# Fitting a nanobody to an anti-sigma factor antagonist

The site on this Actinosynnema anti-sigma factor antagonist posed a problem of mixed chemistry. Its helices and loops set small serines and alanines among hydrophobic and acidic side chains, so a binder had to cover nonpolar surface while accommodating polar groups.

Target: MDGQTGAVTRESDGVLITRITGEVDAASTDPIRAEVLDQLDQATGALVLDLREVVFFGSSGISLLAESYARAQRRGLALAVVADQRAVLRPLQVTGMADSLLIKPTLDEAVEAVRAQARQG

Starting nanobody: QVQLVESGGGLVQPGGRLRLSCAASGFTGKPIIMQWYRQSPGTERELVAAILLRVGDPDYGDSVKGRFTISRDNAKTTVYLEMNSLKPEDTATYYCSALVRLDIYWGRGTQVTVSS

This is the structural model for those sequences.
Amino acid sequence: MDGQTGAVTRESDGVLITRITGEVDAASTDPIRAEVLDQLDQATGALVLDLREVVFFGSSGISLLAESYARAQRRGLALAVVADQRAVLRPLQVTGMADSLLIKPTLDEAVEAVRAQARQG
Amino acid sequence: QVQLVESGGGLVQPGGRLRLSCAASGFTGKPIIMQWYRQSPGTERELVAAILLRVGDPDYGDSVKGRFTISRDNAKTTVYLEMNSLKPEDTATYYCSALVRLDIYWGRGTQVTVSS
């Protein structure tokens, strides 16, 4: 595959992990949004959005994270974001969203964080 | 009290142009992002265009790139969608959306019909 944009969800030890790959912009976001929101509707405790393979993250990606957060809150789900690269972190910092989201640099940390949050909640 | 009001829709011939407006009011905070979605009967909503209000960076869906322009007037908390070279497949209800902190708000929509 030529590194195409998309979203794929798997389950690991009771946590749903949706990995988003490629460029997240208005041209690509509709199917990504559909997958993420569908998984949030099916999740029972937590969802992790793994953005480490995202190479561009525009305003539509930021809106997706906000929508995901709102959906998670309404359903009582823990939500974490995995990101360690400027392509994702900078847009989140510029918009002020980074302070509102549970962001971890590695998958393991994100999974542990959502498991801890789900147990308390 | 929070409102998003779309306007500017109408009936236009193929190749024509329209300018949509979305005015946001009643918010305690300023929107971070404003967006245009569209939806035809029997289909899912499609993201048309988005703009980061603070910096003005626009973003467009593939089907409208080069034909539509999103712009902002931050003093009025208003965004516009300039729609050029309109095609019958652009026929839809166009919805404005705004992100304020982590809350997403939607307008009621304005109808655009492109027909000869």
């Amino acid at each position: 595959m030529d590194g195409q944009t998309g979203a794929v969800t798997r389950e690991s030890d009771g946590v749903l992990i949706t990995r988003i790959t490629g460029e997240v912009d208005a041209a690509s976001t509709d199917p990504i949004r559909a997958e993420v929101l569908d998984q949030l509707d099916q999740a029972t405790g937590a969802l992790v959005l793994d953005l480490r393979e995202v190479v561009f993250f525009g305003s539509s990606g930021i809106s997706l994270l906000a929508e995901s957060y709102a959906r998670a809150q309404r359903r009582g789900l823990a939500l974490a974001v995995v990101a360690d690269q400027r392509a994702v972190l900078r847009p989140l910092q510029v918009t002020g969203m980074a302070d509102s989201l549970l962001i971890k640099p590695t998958l393991d940390e994100a999974v542990e964080a959502v498991r801890a949050q789900a147990r308390q909640g | 009290q929070v409102q998003l009001v779309e306007s500017g829709g109408g009936l236009v011939q193929p190749g024509g142009r329209l300018r949509l407006s979305c005015a946001a009011s009643g918010f305690t905070g300023k929107p971070i992002i404003m967006q245009w979605y569209r939806q035809s009967p029997g289909t899912e909503r499609e993201l048309v265009a988005a703009i980061l209000l603070r910096v003005g960076d626009p973003d467009y869906g593939d089907s409208v790139k080069g034909r539509f322009t999103i712009s902002r007037d931050n003093a009025k908390t208003t965004v516009y969608l300039e729609m050029n070279s309109l095609k019958p497949e652009d026929t839809a209800t166009y919805y404005c959306s705004a992100l304020v902190r982590l809350d997403i708000y939607w307008g009621r929509g304005t109808q655009v019909t492109v027909s000869s």

All structures and outcomes here were predicted by a model, and none was measured. Each round mutated the template, meaning the best design so far. Mutated residues belong to the binder, and numbering runs sequentially along each chain, without an antibody scheme.

## 1. L52I

L52 in CDR2 rested against target S59. For binding, L52I was a probable wash, and the template stayed. Isoleucine kept S59 and reached target T95, while binder I104 lost target A66, changes that may have cancelled out.

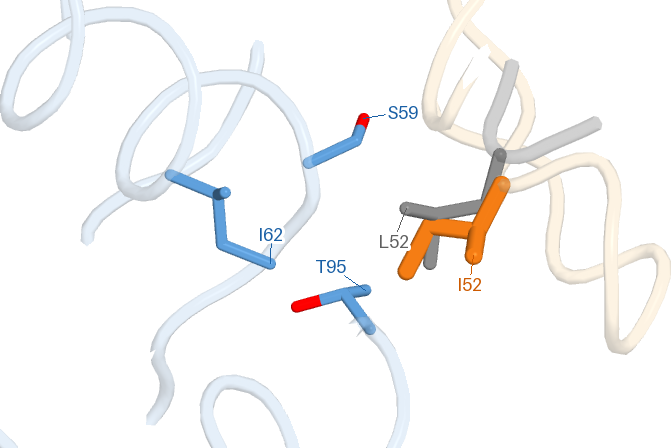
L52I is shown with the old side chain gray, the new one orange, and target S59, I62 and T95 blue. Throughout, dashed lines are the polar contacts of just the one model drawn; the discussion ignores those that don't recur across predictions.

## 2. I33S, V55D, D59E

I33 in CDR1 touched target S59 and I62. In CDR2, V55 had no steady partner, while D59 lay against the similarly charged target D25 and hydrogen-bonded to the A26 backbone. The mutant complex was likely far looser than the template's. No reliable pose emerged; lost hydrophobic cover over I62 was one possible cause.

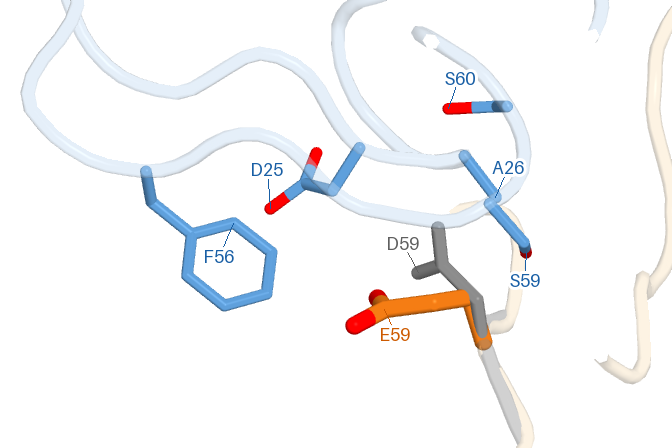
D59E is overlaid on the template's pose near target D25, A26 and F56.

## 3. L52Y, L99W, L102F

L52 met target S59. In CDR3, L99 touched target A66, and L102 lay among A66, Y69, M97 and S100. All told, the variant was predicted to bind far more weakly. It could not be placed with confidence, perhaps because the aromatic rings overfilled spaces that suited leucine.

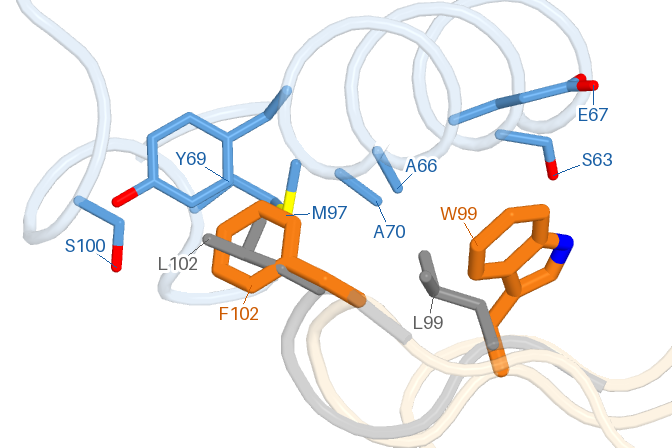
L102F and L99W appear with target A66, Y69, M97 and S100.

## 4. A50V, L52R, D59Y

In CDR2, A50 grazed target S59, L52 leaned on it, and D59 held target D25 and A26. The variant was expected to lose much of its affinity. Its pose was uncertain, but all three side chains grew, which may have crowded this face.

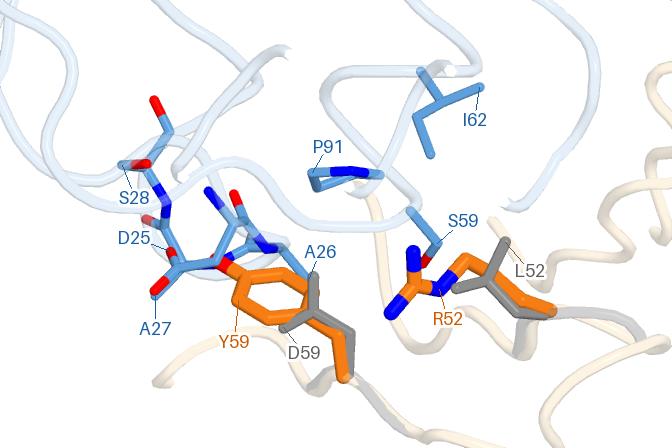
D59Y and L52R are overlaid on the template's pose near target D25, A26 and S59.

## 5. L52R, R54L, D59T

L52 contacted target S59, while R54 and D59, also in CDR2, hydrogen-bonded to the target backbone at V94 and A26, respectively. The prediction classed this mutant as strongly affinity-reducing. No dependable pose remained. Replacing both hydrogen-bonding residues could have hurt, as could putting a charge at a nonpolar position.

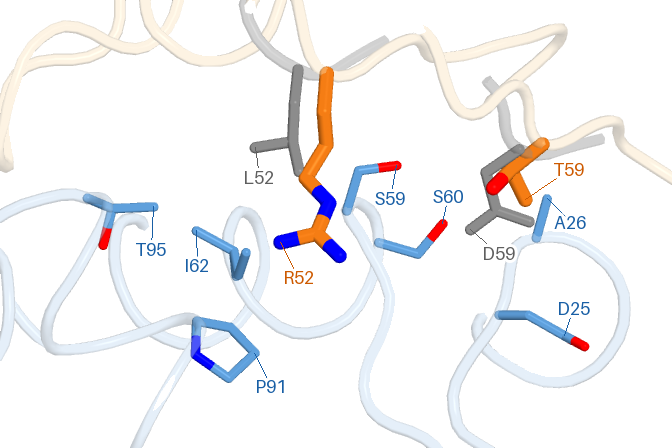
D59T and L52R appear with target D25, A26, S59 and T95.

## 6. V55I, D59M, I104W

V55 lacked a stable contact, D59 sat by target D25 and A26, and I104 in CDR3 covered target A66 and E67. The combination was a probable large impairment, with no settled pose. Methionine removed the like-charge pairing with D25, but any benefit was apparently outweighed.

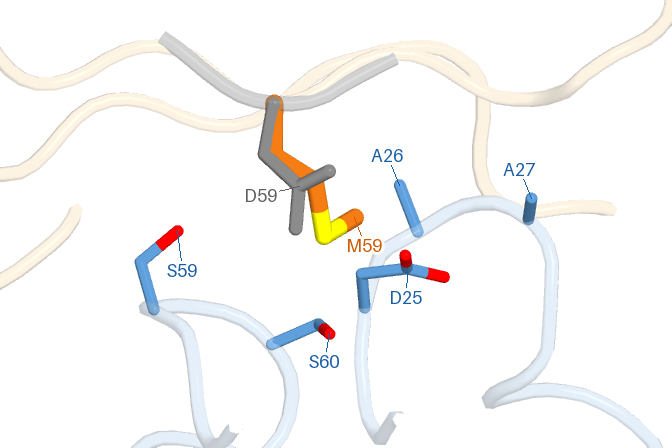
D59M is overlaid on the template's pose near target D25, A26 and A27.

## 7. I32F, I33P, D59V

In CDR1, I32 touched target T95 and I33 touched S59 and I62; D59 bonded to target A26. The complex bearing these mutations was likely much looser than the template's. Its geometry was unresolved. Proline may have distorted CDR1, though its effect was not isolated.

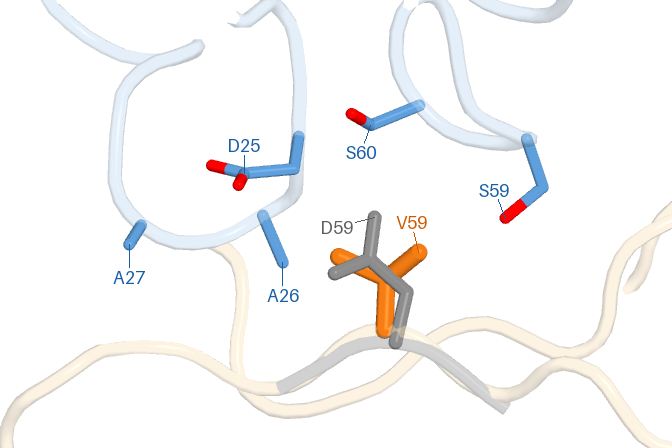
D59V is overlaid on the template's pose near target D25, A26 and S60.

## 8. L52W, R54S, L102G

L52 met target S59, R54 bonded to the V94 backbone, and L102 spanned A66, Y69, M97 and S100. Overall, the variant bound far more weakly in the model and lacked a credible pose. Glycine removed a broadly contacting side chain, a plausible cost alongside the CDR2 changes.

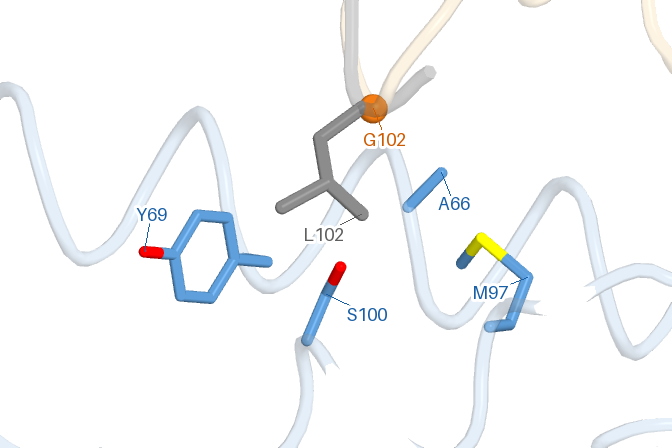
L102G is overlaid on the template's pose near target A66, Y69, M97 and S100.

## 9. L52E, D59R, I104L

L52 bordered target S59, D59 bordered D25 and A26, and I104 bordered A66 and E67. A large loss of affinity was predicted. Arginine could in principle have paired with target D25, but no trustworthy pose supported this, and glutamate at binder position 52 may have been costly to bury.

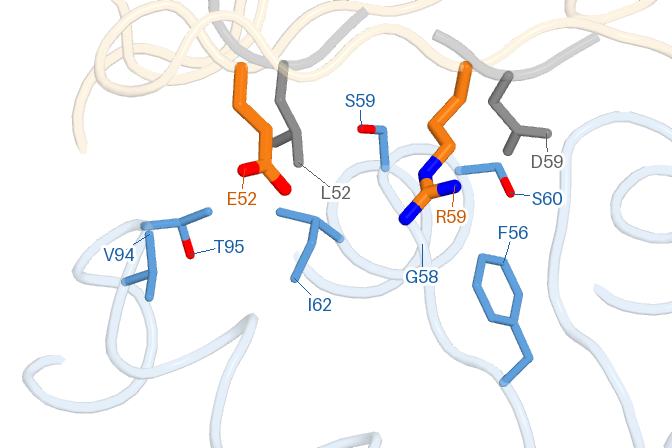
D59R and L52E appear with target F56, S59, I62 and T95.

## 10. I32R

I32 rested on target T95. The mutant was computed to be strongly affinity-reducing, so the starting design remained the template. Without a reliable pose, contacts could not explain why arginine fared poorly in this background.

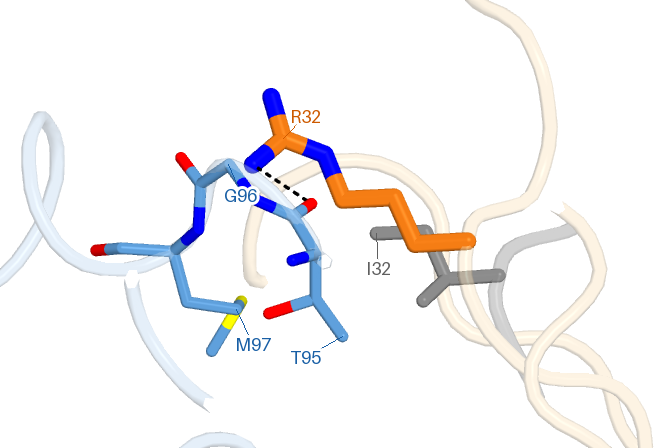
I32R appears with target T95, G96 and M97.

## 11. I104M

I104 lay across target A66 and E67. I104M was a probable wash and was not kept. Methionine touched target S63 instead, apparently trading one part of the helix for another.

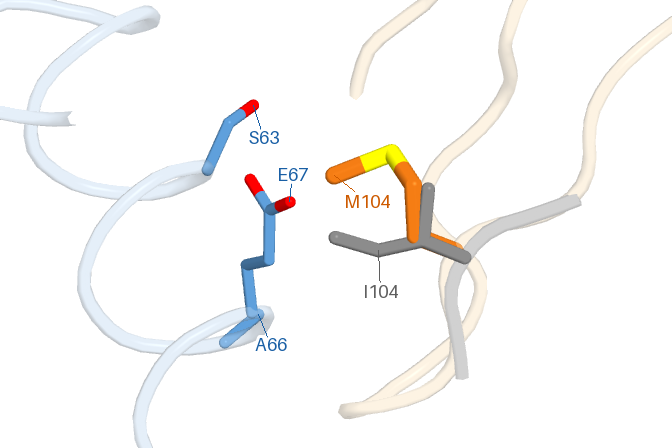
I104M appears with target S63, A66 and E67.

## 12. I32R, L52I, I104F

I32 touched target T95, L52 touched S59, and I104 touched A66 and E67. The complex bearing all three mutations was likely tighter, and this variant became the template.

R32 hydrogen-bonded to the target backbone at T95 and G96 and lay against M97. I52 added target T95, and F104 spanned S63, A66 and E67, while binder L47 lost target T29. Since L52I alone had seemed neutral and I32R harmful, phenylalanine's wider coverage was an appealing explanation, but the mutations may have depended on one another.

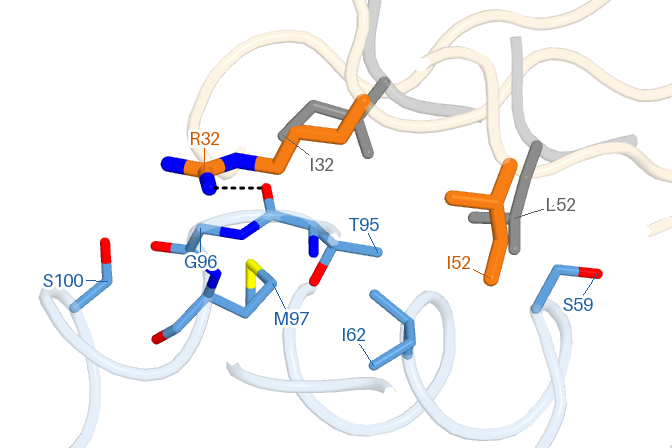
I32R and L52I appear with target S59, T95, G96 and M97.

## 13. L99D

L99 sat against target A66. All told, L99D was predicted to bind far more weakly than the new template. No convincing pose formed, probably because a carboxylate facing alanine would shed water without gaining a polar partner.

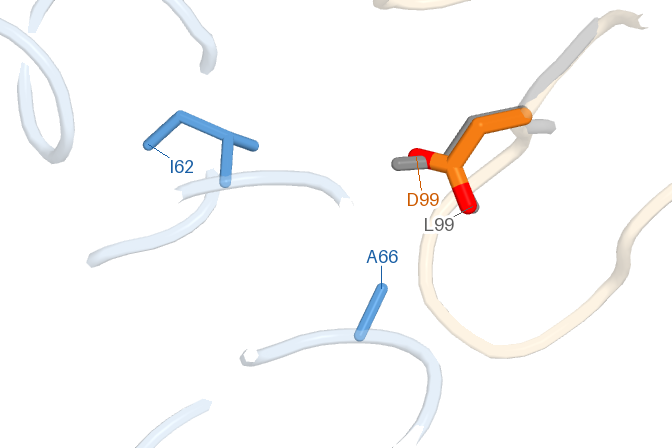
L99D is overlaid on the template's pose near target I62 and A66.

## 14. I33T, A50N, L99T

I33 covered target S59 and I62, A50 skimmed S59, and L99 met A66. The variant was expected to lose affinity sharply, and its placement was uncertain. Each mutation added polarity, suggesting that this helical face preferred nonpolar partners.

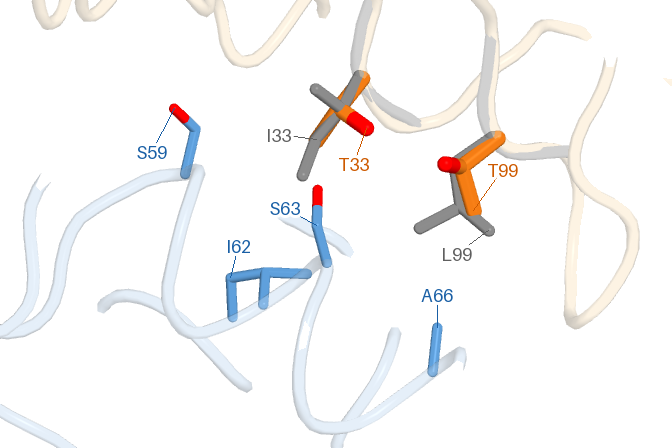
I33T and L99T are overlaid on the template's pose near target S59, I62 and A66.

## 15. I52F

I52 fitted against target S59 and T95. The model classed I52F as strongly affinity-reducing and gave no firm pose. With leucine and isoleucine both tolerated, the ring was probably too large or the wrong shape.

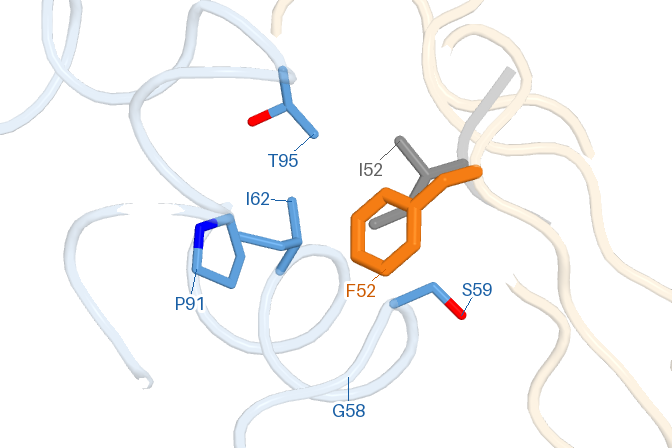
I52F appears with target S59, I62, P91 and T95.

## 16. F104W

F104 stretched over target S63, A66 and E67. F104W was a probable severe impairment, leaving the pose in doubt. The larger indole may have exceeded the available room, consistent with the tryptophan-bearing variant of round 6.

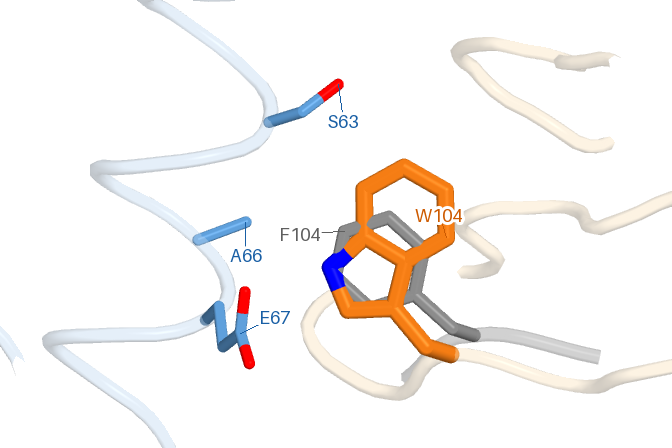
F104W appears with target S63, A66 and E67.

## 17. R32G

R32 bonded to the target backbone at T95 and G96 and touched M97. The complex bearing R32G was likely far tighter, and the mutation was carried forward.

Glycine only brushed target T95, but binder L99 gained target M97, and binder R101 formed a hydrogen bond to target S100. Removing arginine may have let CDR3 settle against the target, a fit worth more than the bonds surrendered.

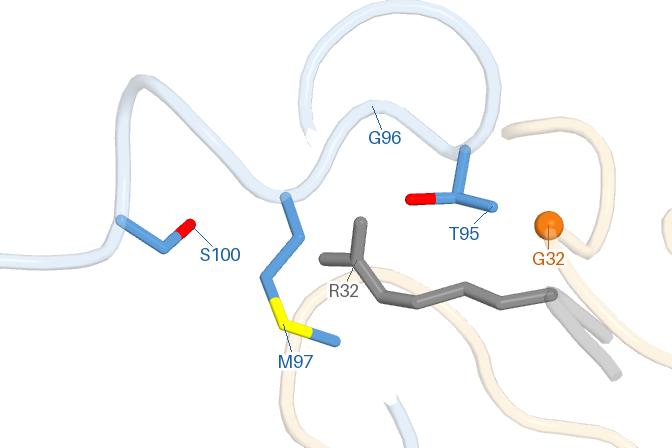
R32G appears with target T95, G96, M97 and S100.

## 18. D57E

D57 in CDR2 had no lasting target contact. The D57E variant was predicted to bind more strongly and became the template. Glutamate lay against target F56, its extra methylene probably supplying reach without changing the charge.

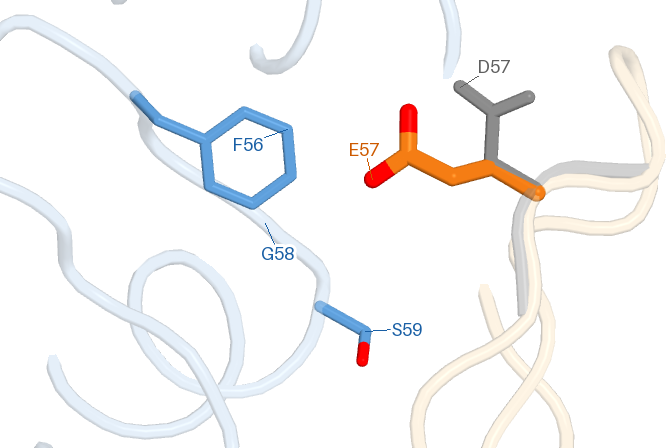
D57E appears with target F56, G58 and S59.

## What the predictions favored

The best design carried I32G, L52I, D57E and I104F. It had a confidently modelled interface and was predicted to bind far better than the start.

Final nanobody: QVQLVESGGGLVQPGGRLRLSCAASGFTGKPGIMQWYRQSPGTERELVAAIILRVGEPDYGDSVKGRFTISRDNAKTTVYLEMNSLKPEDTATYYCSALVRLDFYWGRGTQVTVSS

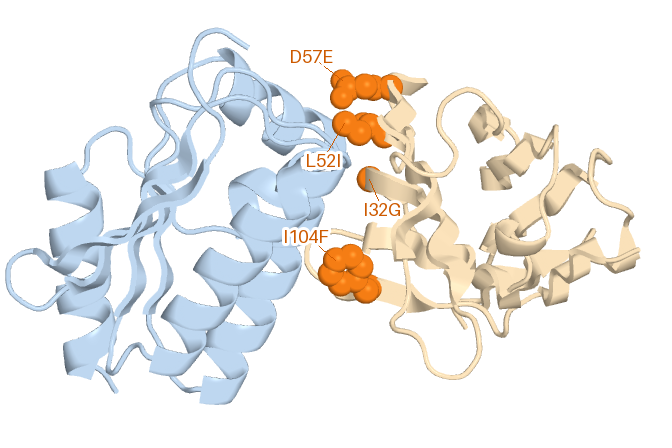
The final complex is shown with the target pale blue, the binder pale orange and the changed side chains as orange spheres.

The predictions favored moderately sized hydrophobic side chains at the center of the interface. Binder I33 and I52 covered target S59, I62 and T95, while binder L99 and L102 covered the patch around target A66 and M97. Phenylalanine at 104 fitted well, although its benefit was never isolated. Glycine at 32 did much better than a hydrogen-bonding arginine.

Around this center, the favored design used E57 to reach target F56, R101 to bond to target S100, and R54 to contact target V94. It also kept D59 on the target A26 backbone despite the nearby charge of D25. Every variant replacing D59 fared far worse, though each carried other mutations.

The predictions argued against aromatic or charged residues at binder position 52, tryptophan at 104 and aspartate at 99, and, on evidence from combined mutations only, against added polarity at 33 and 50.